User: The target is a DUF4440 domain-containing protein from Siphonobacter: MQVIEEILQHEERLRLAMIQSNVEMLDALVSDDVIVTDPAGYLLTKADDLAAHQSGQLRIESITPQEVKIKVLLETAIVFALMKLKVWVAEVAIEGLFRYTRVWHYSENRWQIVAAHISQAEEN

The starting nanobody, numbered sequentially along the chain, is: QVQLVESGGGLVRPGGSLRLSCAASGSTISFMHMGWYRQAPGKQRELVARITRDGSTNYADSVKGRFTISRDNAKNAVYLQMNSLKPEDTAVYYCNAEISYYVYAEYWGQGTQVTVSS

Predicted structure:
């Protein structure tokens, strides 16, 4: 069984889809009922996430993984990722270190993100 | 770089009204959560009102029904209408902007003084 390898492949597909603003791939990887806690503490929907990419004003320049841990529990995989991001929101450049917890769930012969939490991390 | 400039503060008698404005530059505020905070001498800065990028609002209990936050993305501005002012509303009022998506950034204005006294 290669669940960890599958999750790493899905995580890489997600990373590229975010950088490319590939809404079709994001739609496939994210559950329709996903709940995301953003860095400001708001709960976001799938529609909120896709709309950010569709606006043309969000551009993720880079996502560089620093640390990734994966915990597998039956049909669930929990990813703890420390990522360095450079992002443009309209004309504002934001660069920093962020912790992402993503919950992947396997159903209907596929893995989708069903929950996520994003927090700002301290440097080093 | 995002800059925020508050205006509209001043001296007003109890029961009076003021309208604060926050002009933003360096970026559109359409993607930002905006807010007003205040700080009285010797006290910690406290939230007064917030308005999300999607228009949802939240108020401190002490100002509900008296204060109204609004945004005008076309003018790149945020407002705080303050009615039925009380001496305890005396503070420096600060405009705040947040960008919160996969990343986070926060910006503050320099503040405008509001004084409510007889």
């Amino acid at each position: 069984m290669q669940v960890i390898e599958e999750i790493l492949q899905h995580e890489e597909r997600l990373r590229l889809a975010m950088i490319q603003s590939n809404v079709e791939m994001l739609d496939a990887l994210v559950s329709d009922d996903v709940i995301v806690t953003d860095p400001a503490g708001y709960l976001l929907t799938k529609a909120d996430d896709l709309a950010a990419h569709q606006s043309g004003q969000l551009r993720i320049e880079s996502i560089t993984p620093q640390e990734v841990k994966i915990k597998v529990l039956l049909e669930t995989a929990i990813v703890f990722a420390l990522m360095k991001l450079k992002v443009w929101v309209a004309e504002v450049a934001i660069e920093g270190l962020f912790r992402y917890t993503r919950v992947w769930h396997y159903s209907e012969n596929r893995w989708q993100i069903v929950a996520a939490h994003i927090s700002q991390a301290e440097e080093n | 770089q995002v800059q925020l400039v508050e205006s509209g503060g001043g001296l007003v008698r109890p029961g009076g009204s003021l309208r604060l404005s926050c002009a933003a530059s360096g970026s559109t505020i359409s993607f930002m959560h905006m807010g007003w905070y205040r700080q009285a001498p010797g006290k910690q800065r406290e939230l007064v009102a917030r308005i999300t990028r999607d228009g949802s609002t939240n108020y401190a209990d002490s100002v509900k029904g008296r204060f109204t936050i609004s945004r005008d993305n076309a003018k790149n501005a945020v407002y705080l209408q303050m009615n039925s002012l009380k001496p305890e509303d005396t503070a420096v009022y600060y405009c705040n902007a947040e960008i919160s998506y996969y990343v986070y950034a926060e910006y503050w204005g320099q503040g405008t003084q509001v004084t409510v006294s007889s």

Advisor: All structures and binding outcomes here are computed predictions, not laboratory measurements.

User: In what direction, if any, would methionine in place of the binder's Arg50 and phenylalanine in place of Ala105 move binding?

Advisor: Sharply downward, by prediction. Arg50, in CDR2, lies against the target's Tyr42 and hydrogen-bonds to it, whereas methionine only grazes it. In CDR3, either residue at 105 meets the target's Ile94. The lost bond may matter, but the edits come together. The starting design remains the incumbent.

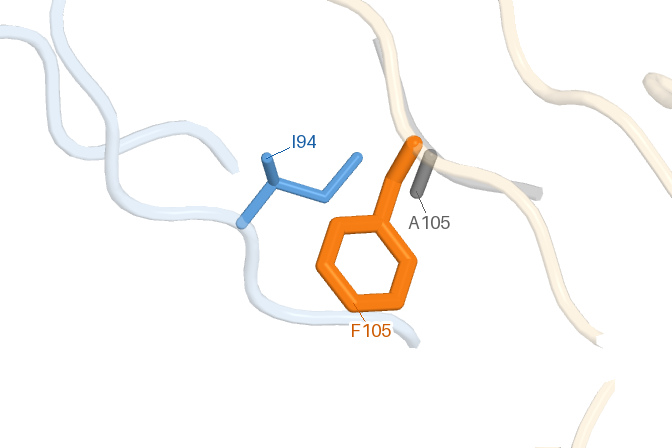
Phenylalanine in place of Ala105 near the target's Ile94, with the old side chain gray, the new one orange and target residues blue. The close-ups each come from a single predicted structure, whose polar contacts are dashed; the discussion ignores those that don't recur across predictions.

User: Tell me what tryptophan in place of Phe31, in CDR1, does to affinity.

Advisor: It leaves predicted affinity about unchanged. Both rings rest against the target's Gln57 and Val89, and the larger one also reaches Ser55, to no evident benefit. Phe31 stays.

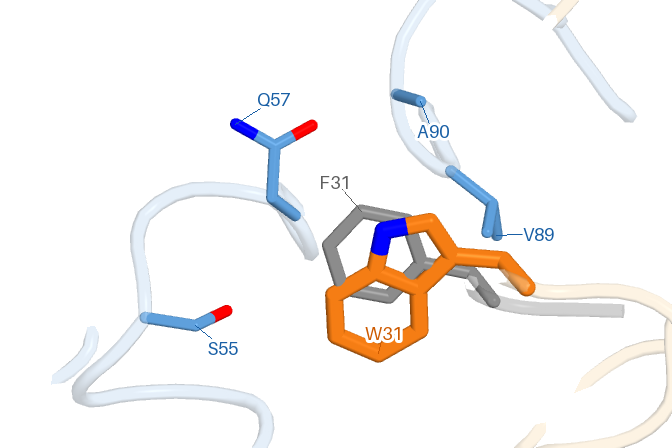
Tryptophan in place of Phe31, with the target's Ser55, Gln57, Val89 and Ala90.

User: Is a mutant with glycine in place of Asp54 and phenylalanine in place of Val103 harmful or helpful to the complex?

Advisor: Helpful, in the model, and it becomes the incumbent. Glycine removes a negative charge in CDR2 that sits near the target's Asp48, and makes no lasting contact itself. In CDR3, Val103 occupies a hydrophobic patch formed by the target's Leu85, Val87, Ile94 and Phe98; phenylalanine extends to Leu58 and Val89 too. Less repulsion and fuller packing could both contribute.

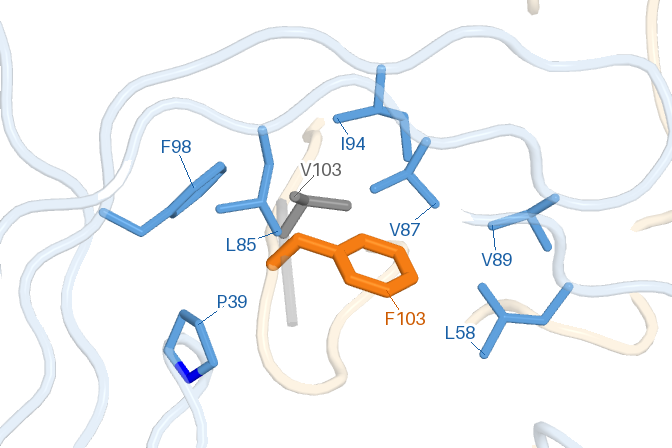
Phenylalanine in place of Val103, among the target's Leu58, Leu85, Val87, Val89, Ile94 and Phe98.

User: Which way does binding move with methionine in place of His33?

Advisor: The prediction moves far downward, so His33 stays. Either CDR1 side chain touches the target's Tyr42, though the binder's Ile99 loses the target's Val92. A flat ring may suit Tyr42 better than a flexible chain, but the contacts hardly explain so large a drop.

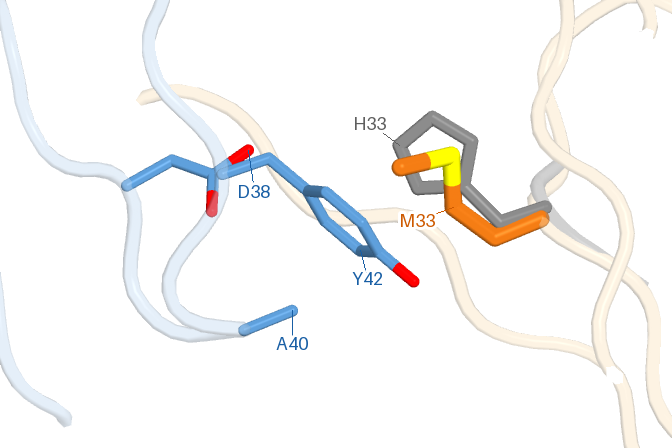
Methionine in place of His33, with the target's Asp38, Ala40 and Tyr42.

User: What happens to affinity with asparagine in place of Gly26, leucine in place of Thr52 and asparagine in place of Tyr101?

Advisor: Predicted affinity falls, and none is kept. The binder's position 26 stays peripheral, and 52 still meets the target's Tyr42. The clearest change is in CDR3, where Tyr101 leans on the target's Ala52 and the smaller asparagine only brushes it and nearby residues. Losing the ring is a plausible cause, though not an isolated one.

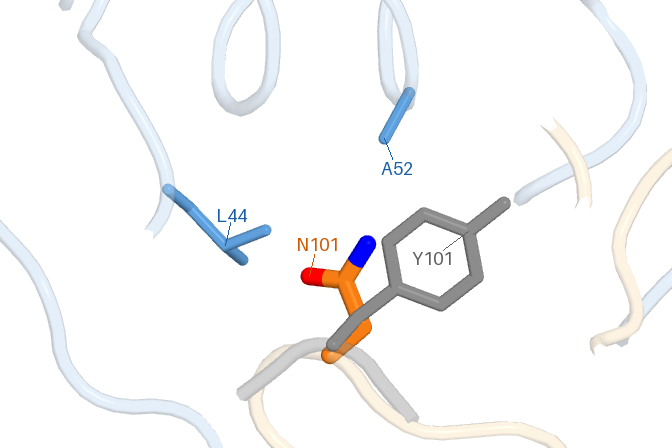
Asparagine in place of Tyr101, near the target's Leu44 and Ala52.

User: Do glycine in place of Ser100 and histidine in place of Tyr104 harm or help?

Advisor: They do severe predicted harm, leaving no reliable bound arrangement, and are dropped. In the incumbent, Ser100 hydrogen-bonds to the target's Asp38 and the backbone of Ala40, while Tyr104 covers the target's Pro39, Ala40 and Gln120. Glycine has no hydroxyl and histidine offers less surface; either could unsettle CDR3.

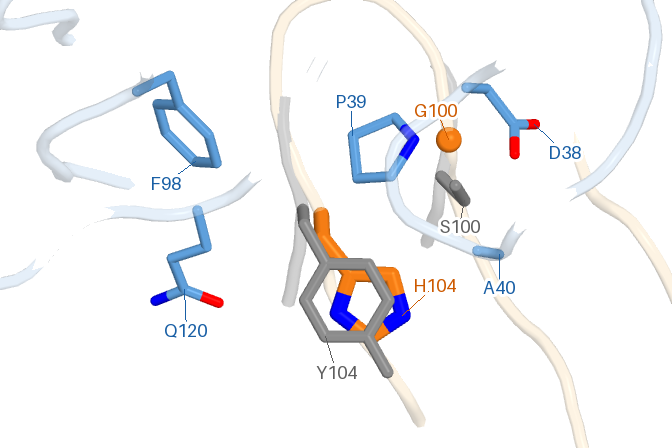
Histidine in place of Tyr104 and glycine in place of Ser100, with the target's Asp38, Pro39, Ala40, Phe98 and Gln120.

User: Where does valine in place of Phe103 take binding?

Advisor: Downward, as computed. Valine retains the core of the hydrophobic patch but no longer reaches the target's Leu58 and Val89. Since Gly54 is present in both designs, this isolates a benefit from Phe103, which stays.

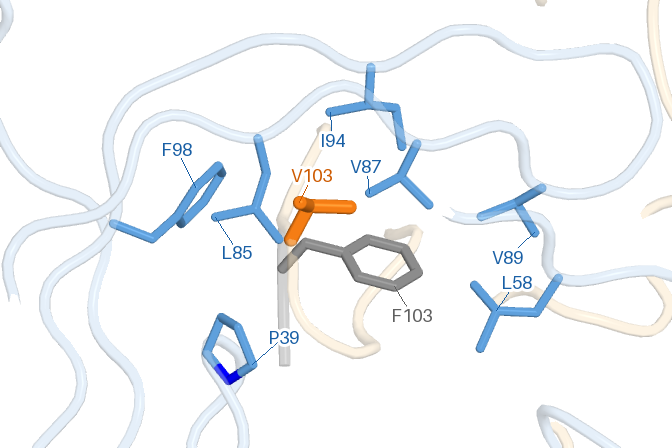
Valine in place of Phe103, among the target's Leu58, Leu85, Val87, Val89, Ile94 and Phe98.

User: Tell me what aspartate in place of Phe103 does.

Advisor: It lowers predicted affinity greatly, and no dependable pose emerges. The target's leucines, valines, isoleucine and phenylalanine here offer a carboxylate nothing to replace the water it would shed, which likely explains the loss. The incumbent stands.

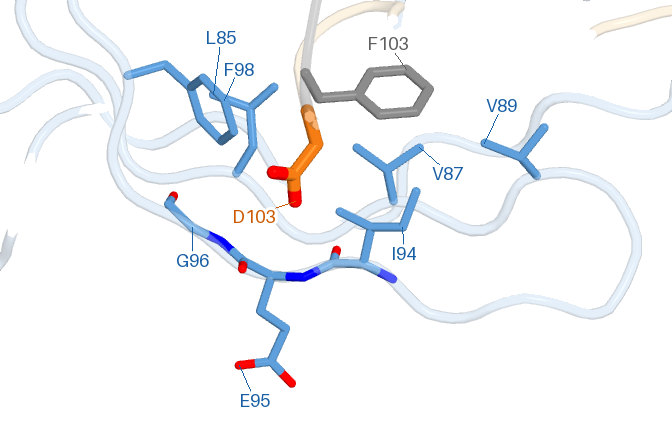
Aspartate in place of Phe103, with the target's Leu85, Val87, Val89, Ile94 and Phe98.

User: Is leucine in place of Tyr102 harmful or helpful?

Advisor: Very harmful, by prediction, so it is discarded. This CDR3 tyrosine contacts the target's Met18, Ile60 and Ile118, hydrogen-bonds to His53, and bonds through its backbone to the target's Tyr100. Leucine keeps the backbone bond and some packing but loses Ile60 and His53. The site seems to want a long ring with a polar tip.

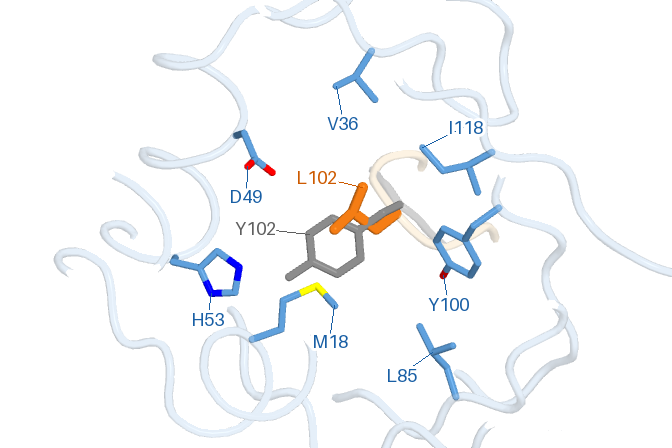
Leucine in place of Tyr102, with the target's Met18, Asp49, His53, Tyr100 and Ile118.

User: In what direction would tryptophan in place of Phe31 move binding on the present incumbent?

Advisor: Upward, in the prediction, and this mutant takes over. Tryptophan keeps the target's Gln57 and Val89, trades Ala90 for Ala52, and hydrogen-bonds to Gln57, which phenylalanine's ring cannot do. The binder's Ser27 also gains a bond to the target's Ala90 backbone. The same edit is neutral before Gly54 and Phe103 arrive, so its value apparently depends on its surroundings.

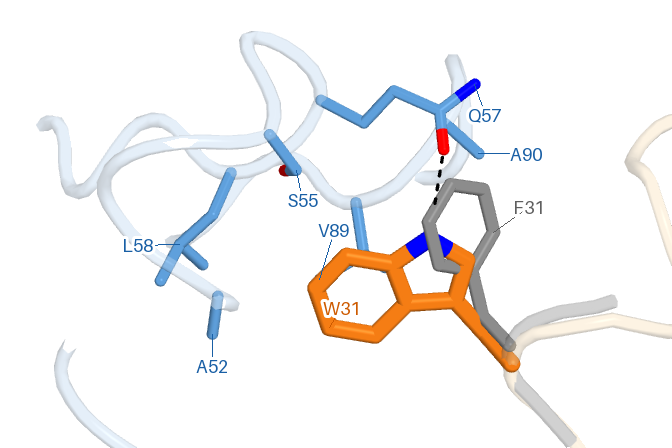
Tryptophan in place of Phe31, with the target's Ala52, Gln57, Leu58, Val89 and Ala90.

User: What do valine in place of Glu98 and tyrosine in place of Ser100 do to affinity?

Advisor: They cut predicted affinity steeply, with no trustworthy pose, and neither is retained. Glu98, in CDR3, only skims the target's Ala40. Ser100 fits closely against that residue and bonds to the target's Asp38, so a bulky tyrosine may not fit, though this pair alone cannot settle the cause.

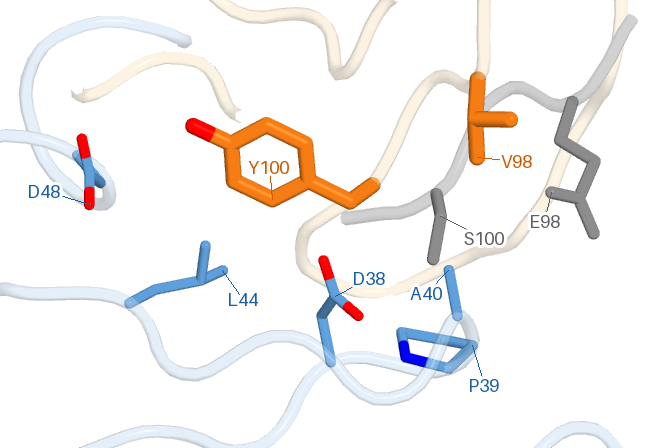
Tyrosine in place of Ser100 and valine in place of Glu98, with the target's Asp38, Pro39 and Ala40.

User: Are methionine in place of Thr28 and asparagine in place of Tyr104 good or bad for the complex?

Advisor: Very bad, in the model; the incumbent holds. In CDR1, methionine sits more firmly than threonine against the target's Ala90, but the binder's Ser27 loses its bond there. Tyr104 spans the target's Pro39, Phe98 and Gln120, while asparagine keeps only Pro39. Either loss might be responsible.

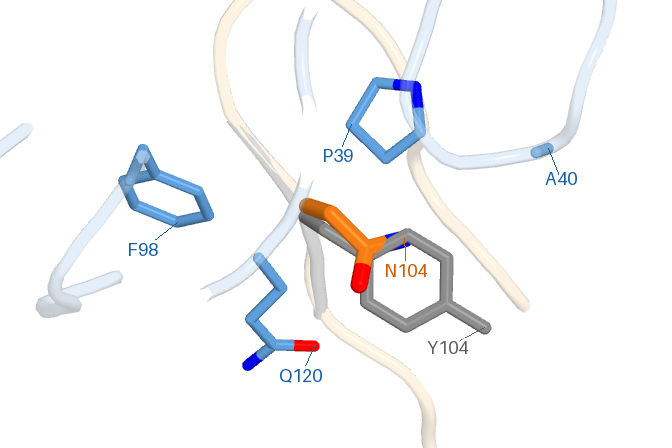
Asparagine in place of Tyr104, with the target's Pro39, Ala40, Phe98 and Gln120.

User: Which way does binding go with phenylalanine in place of Gly26, valine in place of Glu98 and phenylalanine in place of Tyr101?

Advisor: Upward, as predicted, and all three enter the incumbent. The binder's 26 and 98 remain at the fringe of the interface. Phe101 gives up tyrosine's hydrogen bonds to the target's Asp48 and Asp49, keeps contact with Leu44, Asp49 and Ala52, and adds Leu58, which the binder's Trp31 now also reaches. Better nonpolar packing may outweigh the lost bonds, but no edit can be credited alone. Val98 is tolerated here, which points toward tyrosine at the binder's position 100 as the earlier problem.

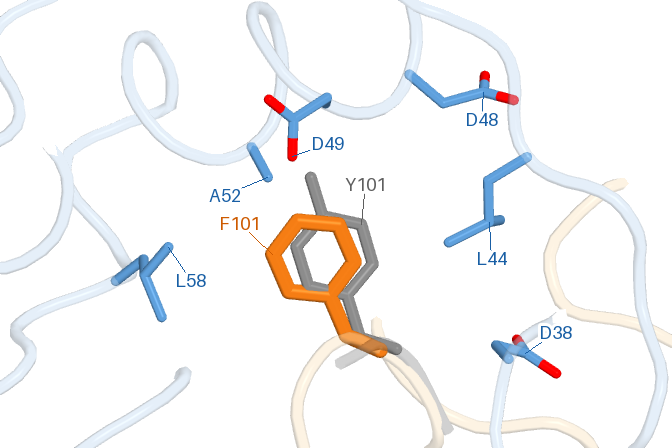
Phenylalanine in place of Tyr101, with the target's Leu44, Asp48, Asp49, Ala52 and Leu58.

User: Tell me what isoleucine in place of His33, serine in place of Tyr102 and tyrosine in place of Phe103 do to affinity.

Advisor: They lower it greatly in the prediction, which finds no convincing complex, so all are dropped. Isoleucine removes the ring beside the target's Tyr42, serine is probably too short to reach the target's Asp49 and His53, and tyrosine brings a hydroxyl to the hydrophobic patch. Their shares cannot be separated.

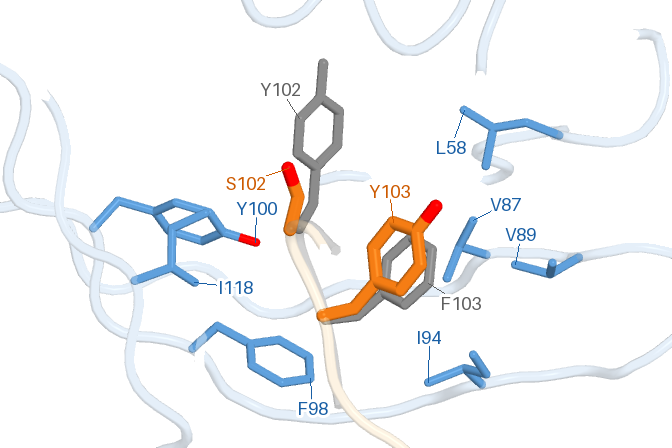
Tyrosine in place of Phe103 and serine in place of Tyr102, with the target's Leu58, Val87, Val89, Ile94, Phe98, Tyr100 and Ile118.

User: Does glycine in place of Phe103 help or harm?

Advisor: It harms the modelled complex badly, and Phe103 stays. Without a side chain, the position has only glancing contact with the target's Leu85, Ile94 and Phe98, and the binder's Ser100 loses its bond to the target's Ala40 backbone. Filling the patch may also steady the rest of the loop.

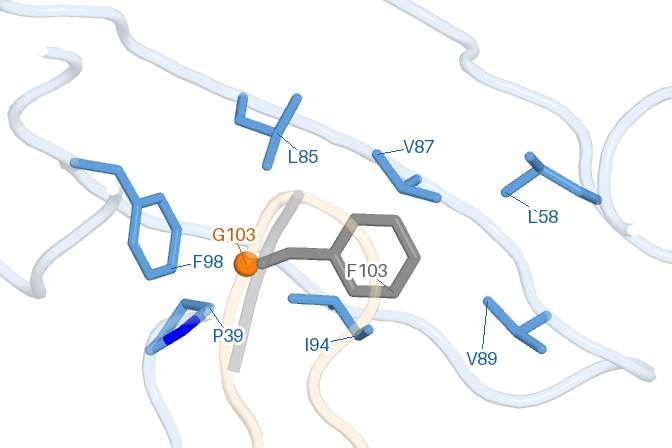
Glycine in place of Phe103, among the target's Leu58, Leu85, Val87, Val89, Ile94 and Phe98.

User: In what direction does aspartate in place of Tyr102 move binding?

Advisor: Downward, by prediction, so it is not kept. The backbone bond to the target's Tyr100 survives and aspartate touches Ile118, but the packing against Met18 and Ile60 and the bonds to Asp49 and His53 disappear. It also puts a negative charge near the target's Asp49. As with leucine, the backbone bond seems insufficient without tyrosine's side chain.

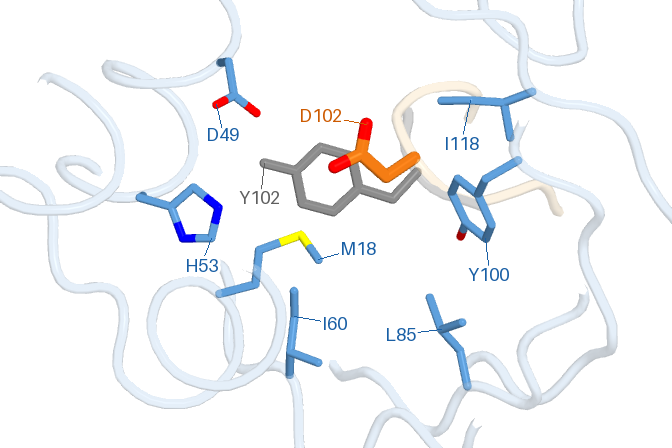
Aspartate in place of Tyr102, with the target's Met18, Asp49, His53, Ile60, Tyr100 and Ile118.

User: Which design is best overall?

Advisor: The incumbent carrying Phe26, Trp31, Gly54, Val98, Phe101 and Phe103, which has a confidently modelled interface and far better predicted binding than the start: QVQLVESGGGLVRPGGSLRLSCAASFSTISWMHMGWYRQAPGKQRELVARITRGGSTNYADSVKGRFTISRDNAKNAVYLQMNSLKPEDTAVYYCNAVISFYFYAEYWGQGTQVTVSS

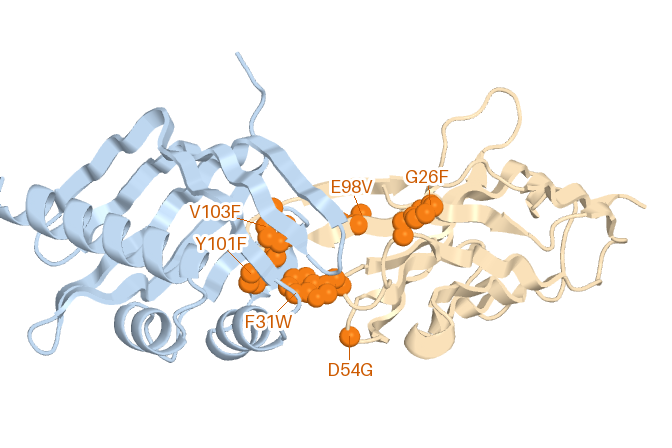
The whole final complex, with the target pale blue, the binder pale orange and side chains that differ from the start as orange spheres.

User: What does this target want from a binder?

Advisor: The predictions favor an aromatic CDR3. The binder's 103 does best as phenylalanine, filling the patch from the target's Leu58 to Phe98, and 102 as tyrosine, combining packing with bonds to the target's Asp49 and His53. On evidence from combined edits only, they also favor a small hydrogen-bonding serine at 100, phenylalanine at 101 and tyrosine at 104. In CDR1, His33 suits the target's Tyr42, and Trp31 suits the target's Gln57 and Val89 once Gly54 and Phe103 are present.

They disfavor shrinking or charging the binder's 103 and replacing the rings at 33 or 102. More tentatively, they argue against removing Arg50, adding bulk at 100, or placing acidic side chains near the target's Asp48 and Asp49.